# A nanobody against a YdhG-like domain-containing protein, mutation by mutation

The target, a YdhG-like domain-containing protein from Pseudomonadota: MTTPDSYMDGLKHPEKPLIEALCGVVRALDPQVVEIVKWNAPSFVYDGKDFATLHLRAKRGIGLILHTGVKAKDHSGFAPIDDPQGLLKWLAADRAMISFDSLETLKAGEAVLTAILRQWLTRL

The starting binder, a 116-residue nanobody: QLQLVESGGGLVQAGGSLRLSCTASGSSFSMGWFRQGPGKEREFVAVITVKTGATYYVDSVKGRFTISRDNAKNTLYLQMNSLKSEDTAVYYCAANKGPFTSFDYWGKGTRVTVSS

This is the structural model for those sequences.
């Protein structure tokens, strides 16, 4: 069974420091957030619901996929996310991605990122 | 095309202060300062998010350097206090156009020399 720590210890990725920092931000959202390894990447669960998974195969940098797991709810009424700076790239009604390729800008924007992610948690 | 022009570099004694400026010709998501010391790789110094004012600094300058912006003048500043000889470098203004992305726009730099 692959644990988050063993996965990260073995990870060979040019953006490993950025991956570690992003995982730290997601883990810190709430004491009930649990990091796991799923879909061959760091993945996150809140209140038993999958909601975020790292995308490690981008051309440049990495991505964070926000989702509601493999079981679909009726998402036609998924509450709007207040995202005035346009951080989210919507892939579907209940699926979006945020892209990162700079550790320094992640750290500078951590408060804005956290605000978006906490809104996502309330929609689960 | 976004253009960045730095100014304010010069010679200063250790323990002294200096303020760098960078005027931008257009909008950006974040602006920052980088520096390249003699014989060294260019390194990150500080960044500010234009809309929110959120900042981040490299550890070696925390408490000594302050990044700020005048949004009306589209001008970035770096206040450098308690300068040390290791702060000697060419300082570059940089900008990006998207969240959490690398800097693609660069000024030509301004030289700062800190004498002991």
């Amino acid at each position: 069974m692959t644990t988050p720590d063993s996965y990260m210890d073995g990870l060979k990725h040019p953006e490993k420091p950025l991956i570690e920092a992003l995982c730290g931000v997601v883990r810190a959202l709430d004491p009930q957030v649990v990091e796991i390894v799923k879909w061959n990447a760091p993945s996150f669960v809140y209140d038993g619901k999958d909601f975020a998974t790292l995308h490690l195969r981008a051309k440049r940098g990495i991505g964070l996929i926000l989702h509601t797991g493999v079981k679909a709810k009726d998402h036609s009424g998924f509450a709007p996310i207040d995202d005035p700076q346009g951080l989210l790239k919507w892939l579907a009604a209940d699926r979006a991605m945020i892209s990162f390729d700079s550790l320094e800008t992640l750290k500078a924007g951590e408060a804005v990122l956290t605000a978006i992610l906490r809104q996502w948690l309330t929609r689960l | 095309q976004l253009q960045l022009v730095e100014s304010g570099g010069g010679l200063v004694q250790a323990g002294g202060s200096l303020r760098l400026s960078c005027t931008a010709s257009g909008s950006s998501f974040s602006m920052g300062w980088f520096r390249q010391g003699p014989g060294k790789e260019r390194e990150f110094v500080a960044v500010i998010t234009v809309k929110t004012g959120a900042t981040y600094y490299v550890d070696s300058v925390k408490g000594r350097f302050t990044i700020s912006r005048d949004n009306a003048k589209n001008t970035l500043y770096l206040q450098m206090n308690s300068l040390k000889s290791e702060d000697t470098a060419v300082y570059y203004c940089a900008a990006n156009k998207g969240p959490f992305t690398s800097f693609d726009y660069w000024g030509k730099g301004t030289r700062v020399t800190v004498s002991s």

The site comprised a helical stretch of the target from L103 to L113, the strand and loop before it (I98 to S102), and loop residues R60 and Q85 to L87. At the start, binder F100, in the CDR3 loop, sat among target L87, I98, F100 and L106, while binder F44, Y56 and F103 lay against the helical stretch.

Both chains are numbered sequentially, without an antibody scheme, and every mutation was in the binder. All structures and outcomes came from computed models assessed at the interface, and none was measured.

## T to A at position 49, A to S at position 54

Swapping in T to A at position 49 and A to S at position 54 left predicted binding about the same. Binder T49 had grazed target Q85 and A108. In a shifted pose, A49 packed against A108, while position 54 lost its faint contact with that residue. The starting design remained the running best.

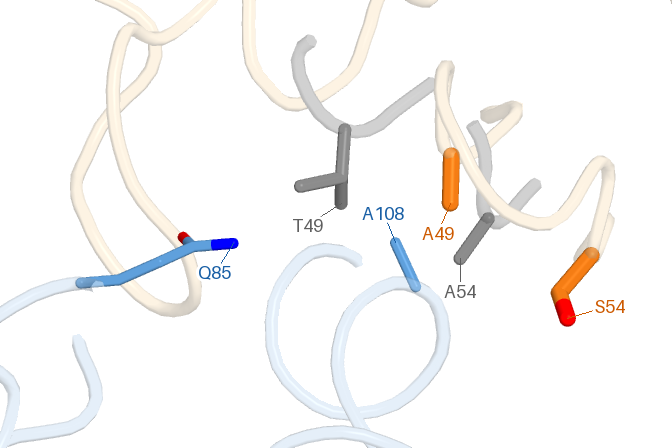
T to A at position 49 and A to S at position 54 beside target Q85 and A108, with old side chains gray, new ones orange and target residues blue. Dashes in these pictures mark polar contacts in a single prediction; a bond that most other predictions lack is treated as absent in the text.

## T to A at position 49

Alone, T to A at position 49 raised predicted binding. The pose again shifted, with binder A49 and V47 settling against target A108 and binder F29 reaching target G109 and V112, although a few contacts of binder Y56 and F100 were lost. The smaller side chain probably let the helix approach more closely, a benefit that S54 had apparently cancelled. This mutant became the running best.

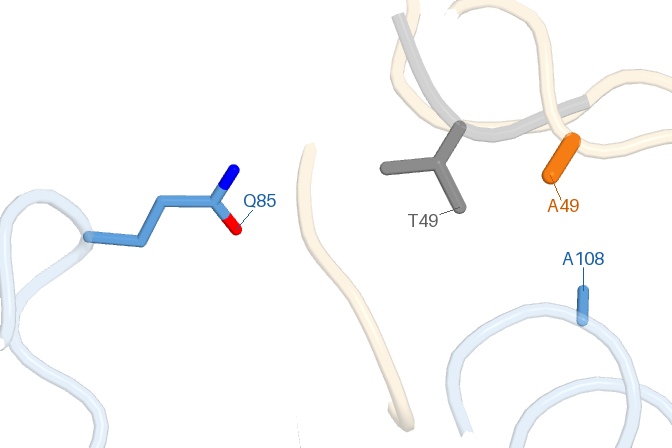
T to A at position 49, beside target Q85 and A108.

## S to D at position 30, S to E at position 102

Swapped into the running best, S to D at position 30 and S to E at position 102 severely impaired predicted binding. Binder S30 had skimmed target A108, and binder S102 had hydrogen-bonded to target D101. The mutant had no reliable pose. Repulsion between the new glutamate and D101 was plausible, but neither mutation was tested alone.

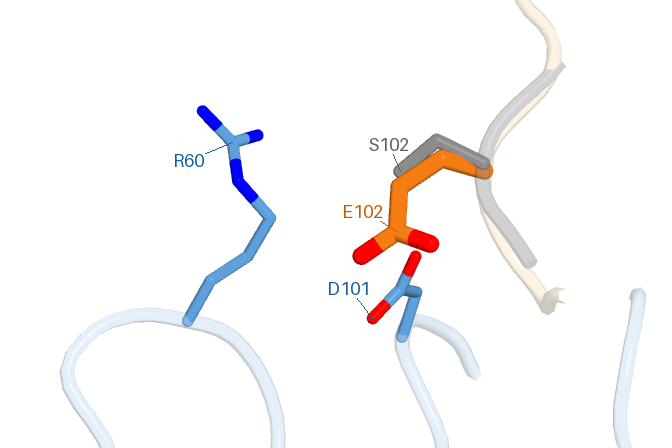
S to E at position 102, overlaid on the earlier pose with target R60 and D101.

## Y to E at position 56, P to K at position 99

Introducing Y to E at position 56 and P to K at position 99 made a far weaker predicted binder. Binder Y56 had rested on target L103, E104 and K107, and binder P99 on target Q85 and L87. Charged replacements may have suited these partly nonpolar surfaces poorly, though no dependable complex emerged to show it.

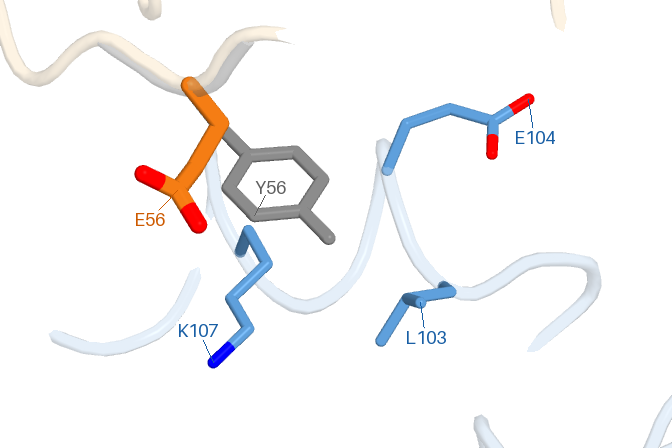
Y to E at position 56, overlaid on the earlier pose with target L103, E104 and K107.

## V to R at position 47

Here V to R at position 47 lowered predicted binding sharply and left the binder's placement uncertain. Valine had fitted against target E104 and A108. Arginine can pair with glutamate, but there was probably too little room for it.

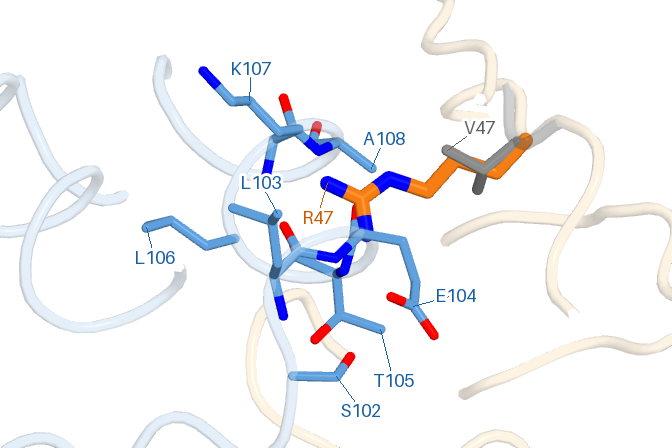
V to R at position 47, overlaid on the earlier pose with target S102 through A108.

## V to W at position 47

In the running best, V to W at position 47 greatly impaired modelled binding, and no convincing pose remained. Tryptophan is largely nonpolar, so the result suggested that bulk alone could disrupt the fit against target E104 and A108.

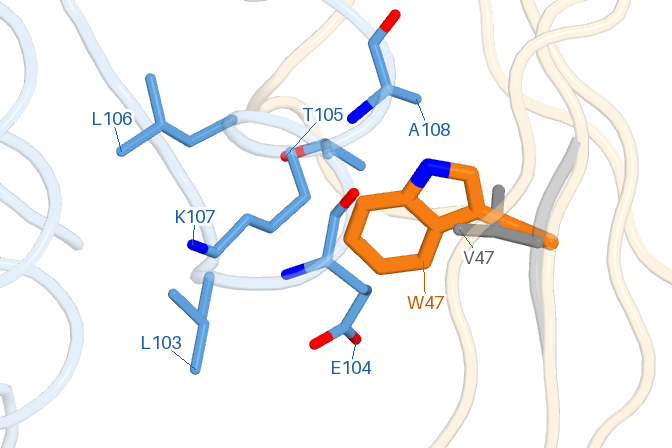
V to W at position 47, overlaid on the earlier pose with target L103 through A108.

## Y to K at position 56

Swapping in Y to K at position 56 gave a much weaker predicted binder, with unresolved contacts. The tyrosine ring had offered a broad surface to target L103, E104 and K107. A flexible lysine probably could not replace it, even with acidic E104 nearby.

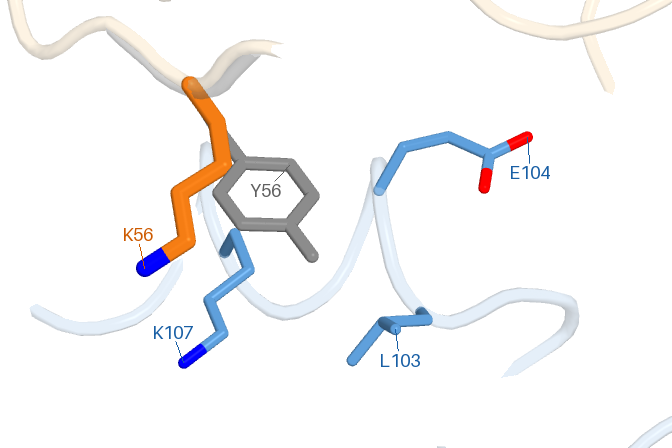
Y to K at position 56, overlaid on the earlier pose with target L103, E104 and K107.

## F to R at position 103

The F to R mutation at position 103 lowered computed binding steeply. Binder F103 had leaned on target T105, whereas the mutant could not be placed reliably. The ring may have covered the threonine's methyl group while also supporting the binder's own CDR3.

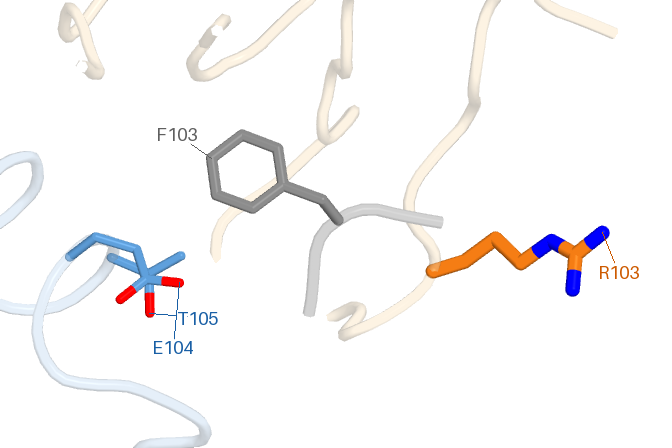
F to R at position 103, overlaid on the earlier pose with target E104 and T105.

## A to V at position 49

Placed in the running best, A to V at position 49 badly impaired predicted binding. Alanine had nestled against target A108, and valine gave no trustworthy pose. Valine and threonine both branch close to the backbone, and both fared worse than alanine, which pointed to a size limit.

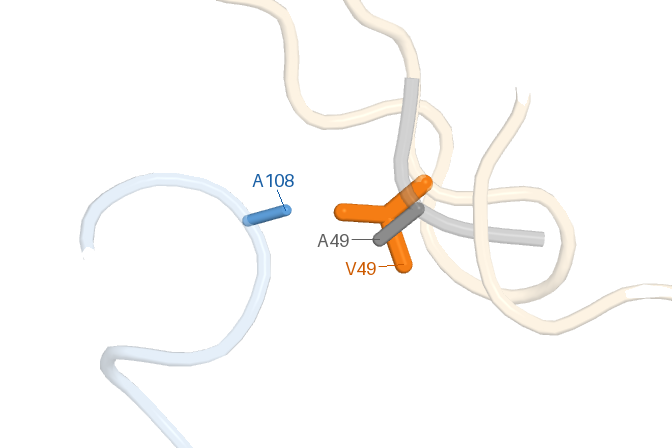
A to V at position 49, beside target A108.

## V to N at position 47

With V to N at position 47, the nanobody became a far weaker predicted binder without a settled pose. Asparagine is near valine in size, but its amide was probably costly to bury against target E104 and A108. Position 47 thus seemed to need a side chain both compact and nonpolar.

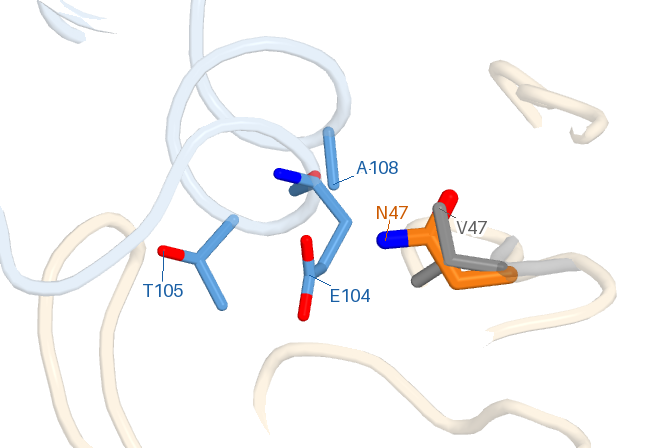
V to N at position 47, overlaid on the earlier pose with target E104, T105 and A108.

## N to L at position 96, S to W at position 102

Together, N to L at position 96 and S to W at position 102 lowered predicted binding drastically. Binder N96 had brushed target T105, and the hydroxyl of binder S102 had bonded to target D101. Tryptophan may have crowded that target loop, but without a credible pose or either single mutant, the cause stayed open.

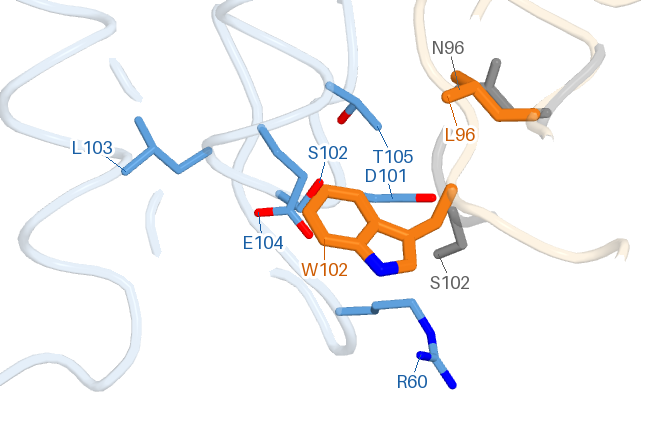
S to W at position 102 and N to L at position 96, overlaid on the earlier pose with target R60 and D101 through T105.

## F to N at position 100

Swapped into the running best, F to N at position 100 severely impaired modelled binding. Binder F100 had filled a hydrophobic pocket of target L87, I98, F100, L106, G109 and L113, while its backbone hydrogen-bonded to target D101 and T105. The mutant lacked a reliable pose, probably because a small polar side chain could not fill that pocket.

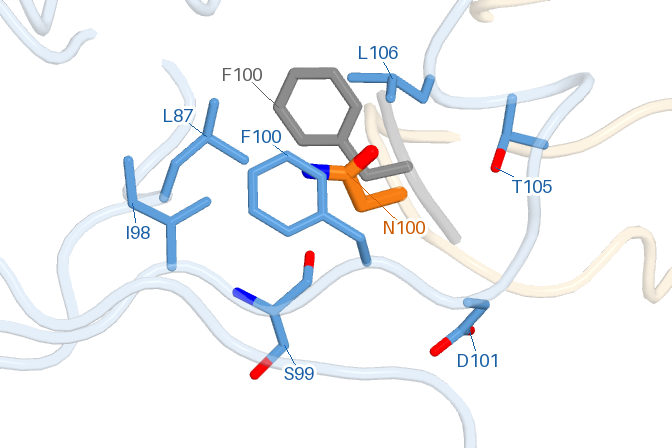
F to N at position 100, overlaid on the earlier pose with target L87, I98, F100 and L106.

## V to R at position 47, F to N at position 100

Combining V to R at position 47 with F to N at position 100 left a much weaker predicted binder that could not be docked with confidence. Each mutation had been damaging alone, one at the target helix and one at the pocket, and neither rescued the other.

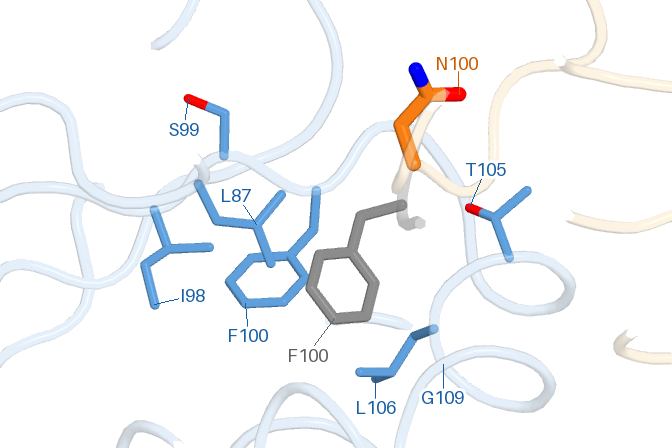
F to N at position 100, overlaid on the earlier pose with target L87, I98, F100 and G109.

## Y to E at position 56

On its own, Y to E at position 56 lowered predicted binding sharply and left the pose undetermined. It removed the ring that had met target L103, E104 and K107, and its charge may have repelled E104. This mutation was therefore enough for a large loss without K99 in the binder.

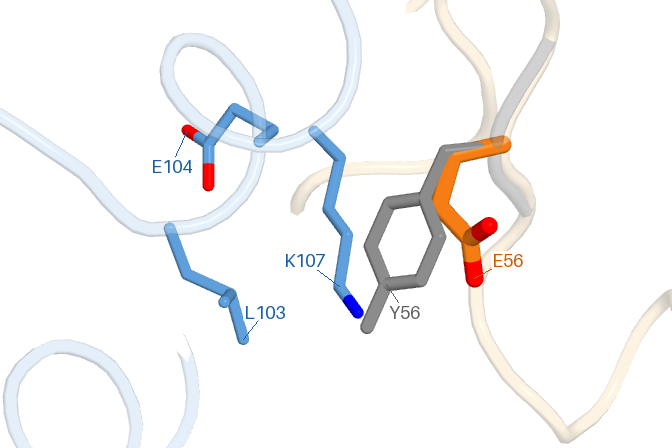
Y to E at position 56, overlaid on the earlier pose with target L103, E104 and K107.

## Y to R at position 56, F to I at position 100

In the running best, Y to R at position 56 and F to I at position 100 greatly impaired computed binding. The binder lost aromatic rings at both helix and pocket, and no dependable complex was found. Because other charged residues at position 56 had been damaging alone, isoleucine's own effect remained unknown.

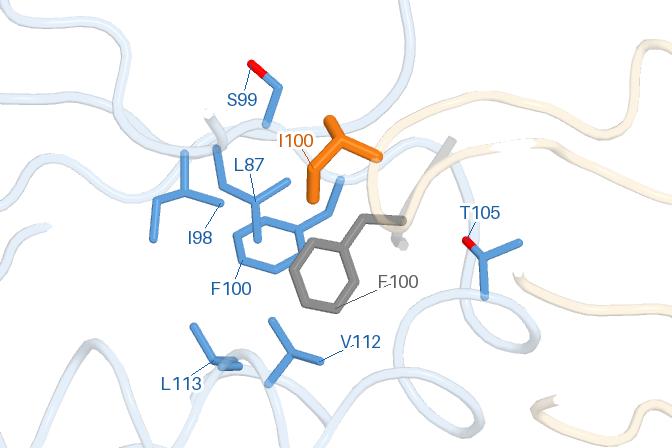
F to I at position 100, overlaid on the earlier pose with target L87, I98, F100 and L113.

## S to A at position 102

Swapping in S to A at position 102 left about as good a predicted binder. Alanine lost the side-chain hydrogen bond to target D101, but kept the backbone one and packed against that residue. The hydroxyl therefore appeared dispensable. The running best still carried only T to A at position 49.

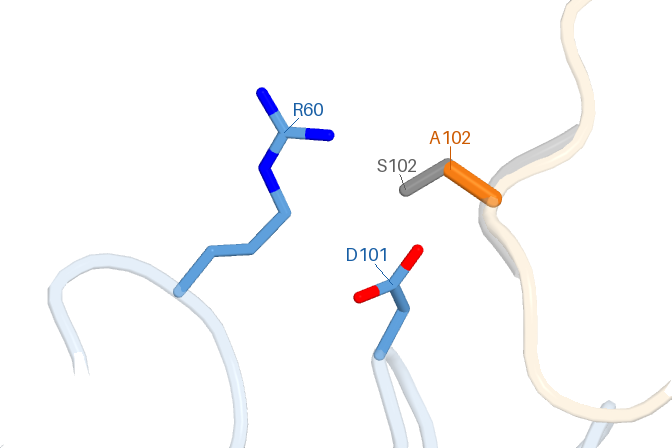
S to A at position 102, beside target R60 and D101.

## G to K at position 98, P to V at position 99

Here G to K at position 98 with P to V at position 99 raised predicted binding. Binder V99 kept proline's contacts with target Q85 and L87 and added V112. Binder K98 lightly touched target Q85 and G86, where glycine had grazed only Q85. Extra packing or a less flexible loop might have helped, but the mutations were not separated. Both entered the running best.

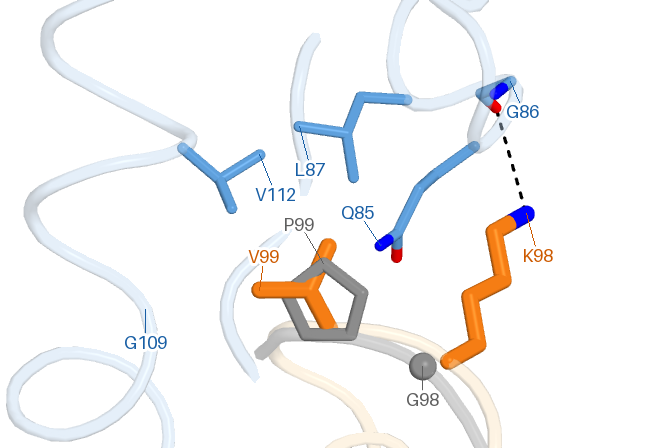
P to V at position 99 and G to K at position 98, beside target Q85, G86, L87 and V112.

## S to A at position 30, V to P at position 99

Swapped into the running best, S to A at position 30 and V to P at position 99 boosted predicted binding. The restored proline held the same target partners as valine, and binder A30, like serine, only skimmed target A108, so these contacts did not explain the gain. Elsewhere, binder F29 gained target A108 and binder F100 gained target V112, suggesting a snugger fit. This mutant became the running best.

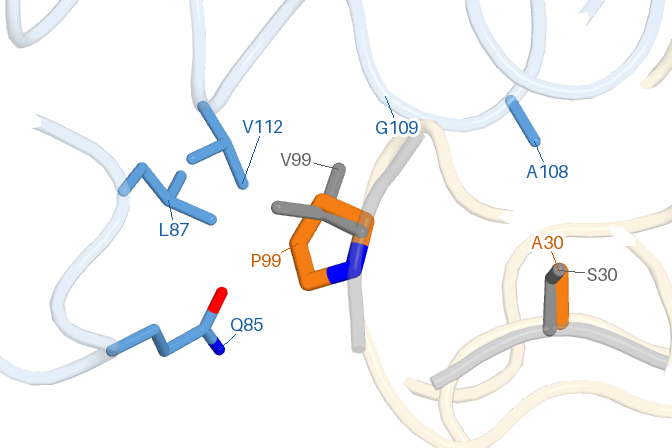
V to P at position 99 and S to A at position 30, beside target Q85, L87, A108 and V112.

## F to K at position 29, T to R at position 101

Introducing F to K at position 29 and T to R at position 101 made a weaker predicted binder. Binder F29 had covered target A108, G109 and V112, whereas lysine merely grazed Q85. Binder R101 made fuller contact than threonine, packing against target S99 and D101 with a backbone hydrogen bond to T105, but it came close to positively charged target R60. Binder Y56 and P99 also lost contacts. Reduced packing and repulsion may both have contributed, and neither mutation was kept.

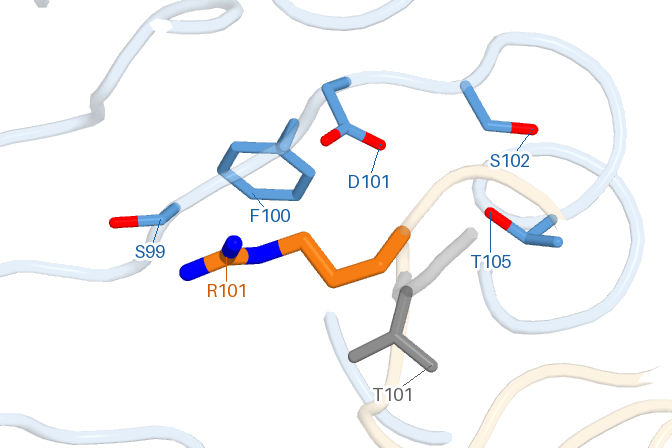
T to R at position 101, beside target S99, D101 and T105.

## The overall best design

The highest-ranked sequence: QLQLVESGGGLVQAGGSLRLSCTASGSSFAMGWFRQGPGKEREFVAVIAVKTGATYYVDSVKGRFTISRDNAKNTLYLQMNSLKSEDTAVYYCAANKKPFTSFDYWGKGTRVTVSS

It carried S to A at position 30, T to A at position 49 and G to K at position 98. Its predicted binding was far better than the start's, and its interface was modelled with confidence.

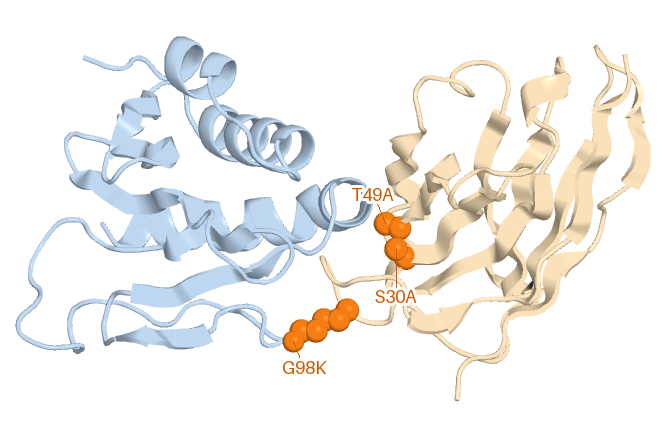
The whole final complex, with the target pale blue, the binder pale orange and side chains that differ from the start as orange spheres.

## What this target wanted from a binder

The predictions favored phenylalanine at binder position 100, filling the hydrophobic pocket while its backbone bonded to target D101 and T105. They also favored aromatic Y56 and F103 along the target helix, and probably F29, which was changed only in a pair. Binder F44 met target E104 but was never varied.

Facing target A108, the models preferred compact nonpolar residues, with valine at binder position 47 and alanine at 49. Serine or alanine served at position 102, and proline or valine at 99. Binder A30 and K98 belonged to improved mutants, although neither was tested alone.

The predictions argued against charged replacements for the aromatic rings, a small polar residue in the pocket, added bulk at positions 47 and 49, and polarity at 47. More tentatively, since the evidence came from paired mutations, they disfavored large or acidic side chains beside target D101 and positive charge near target R60.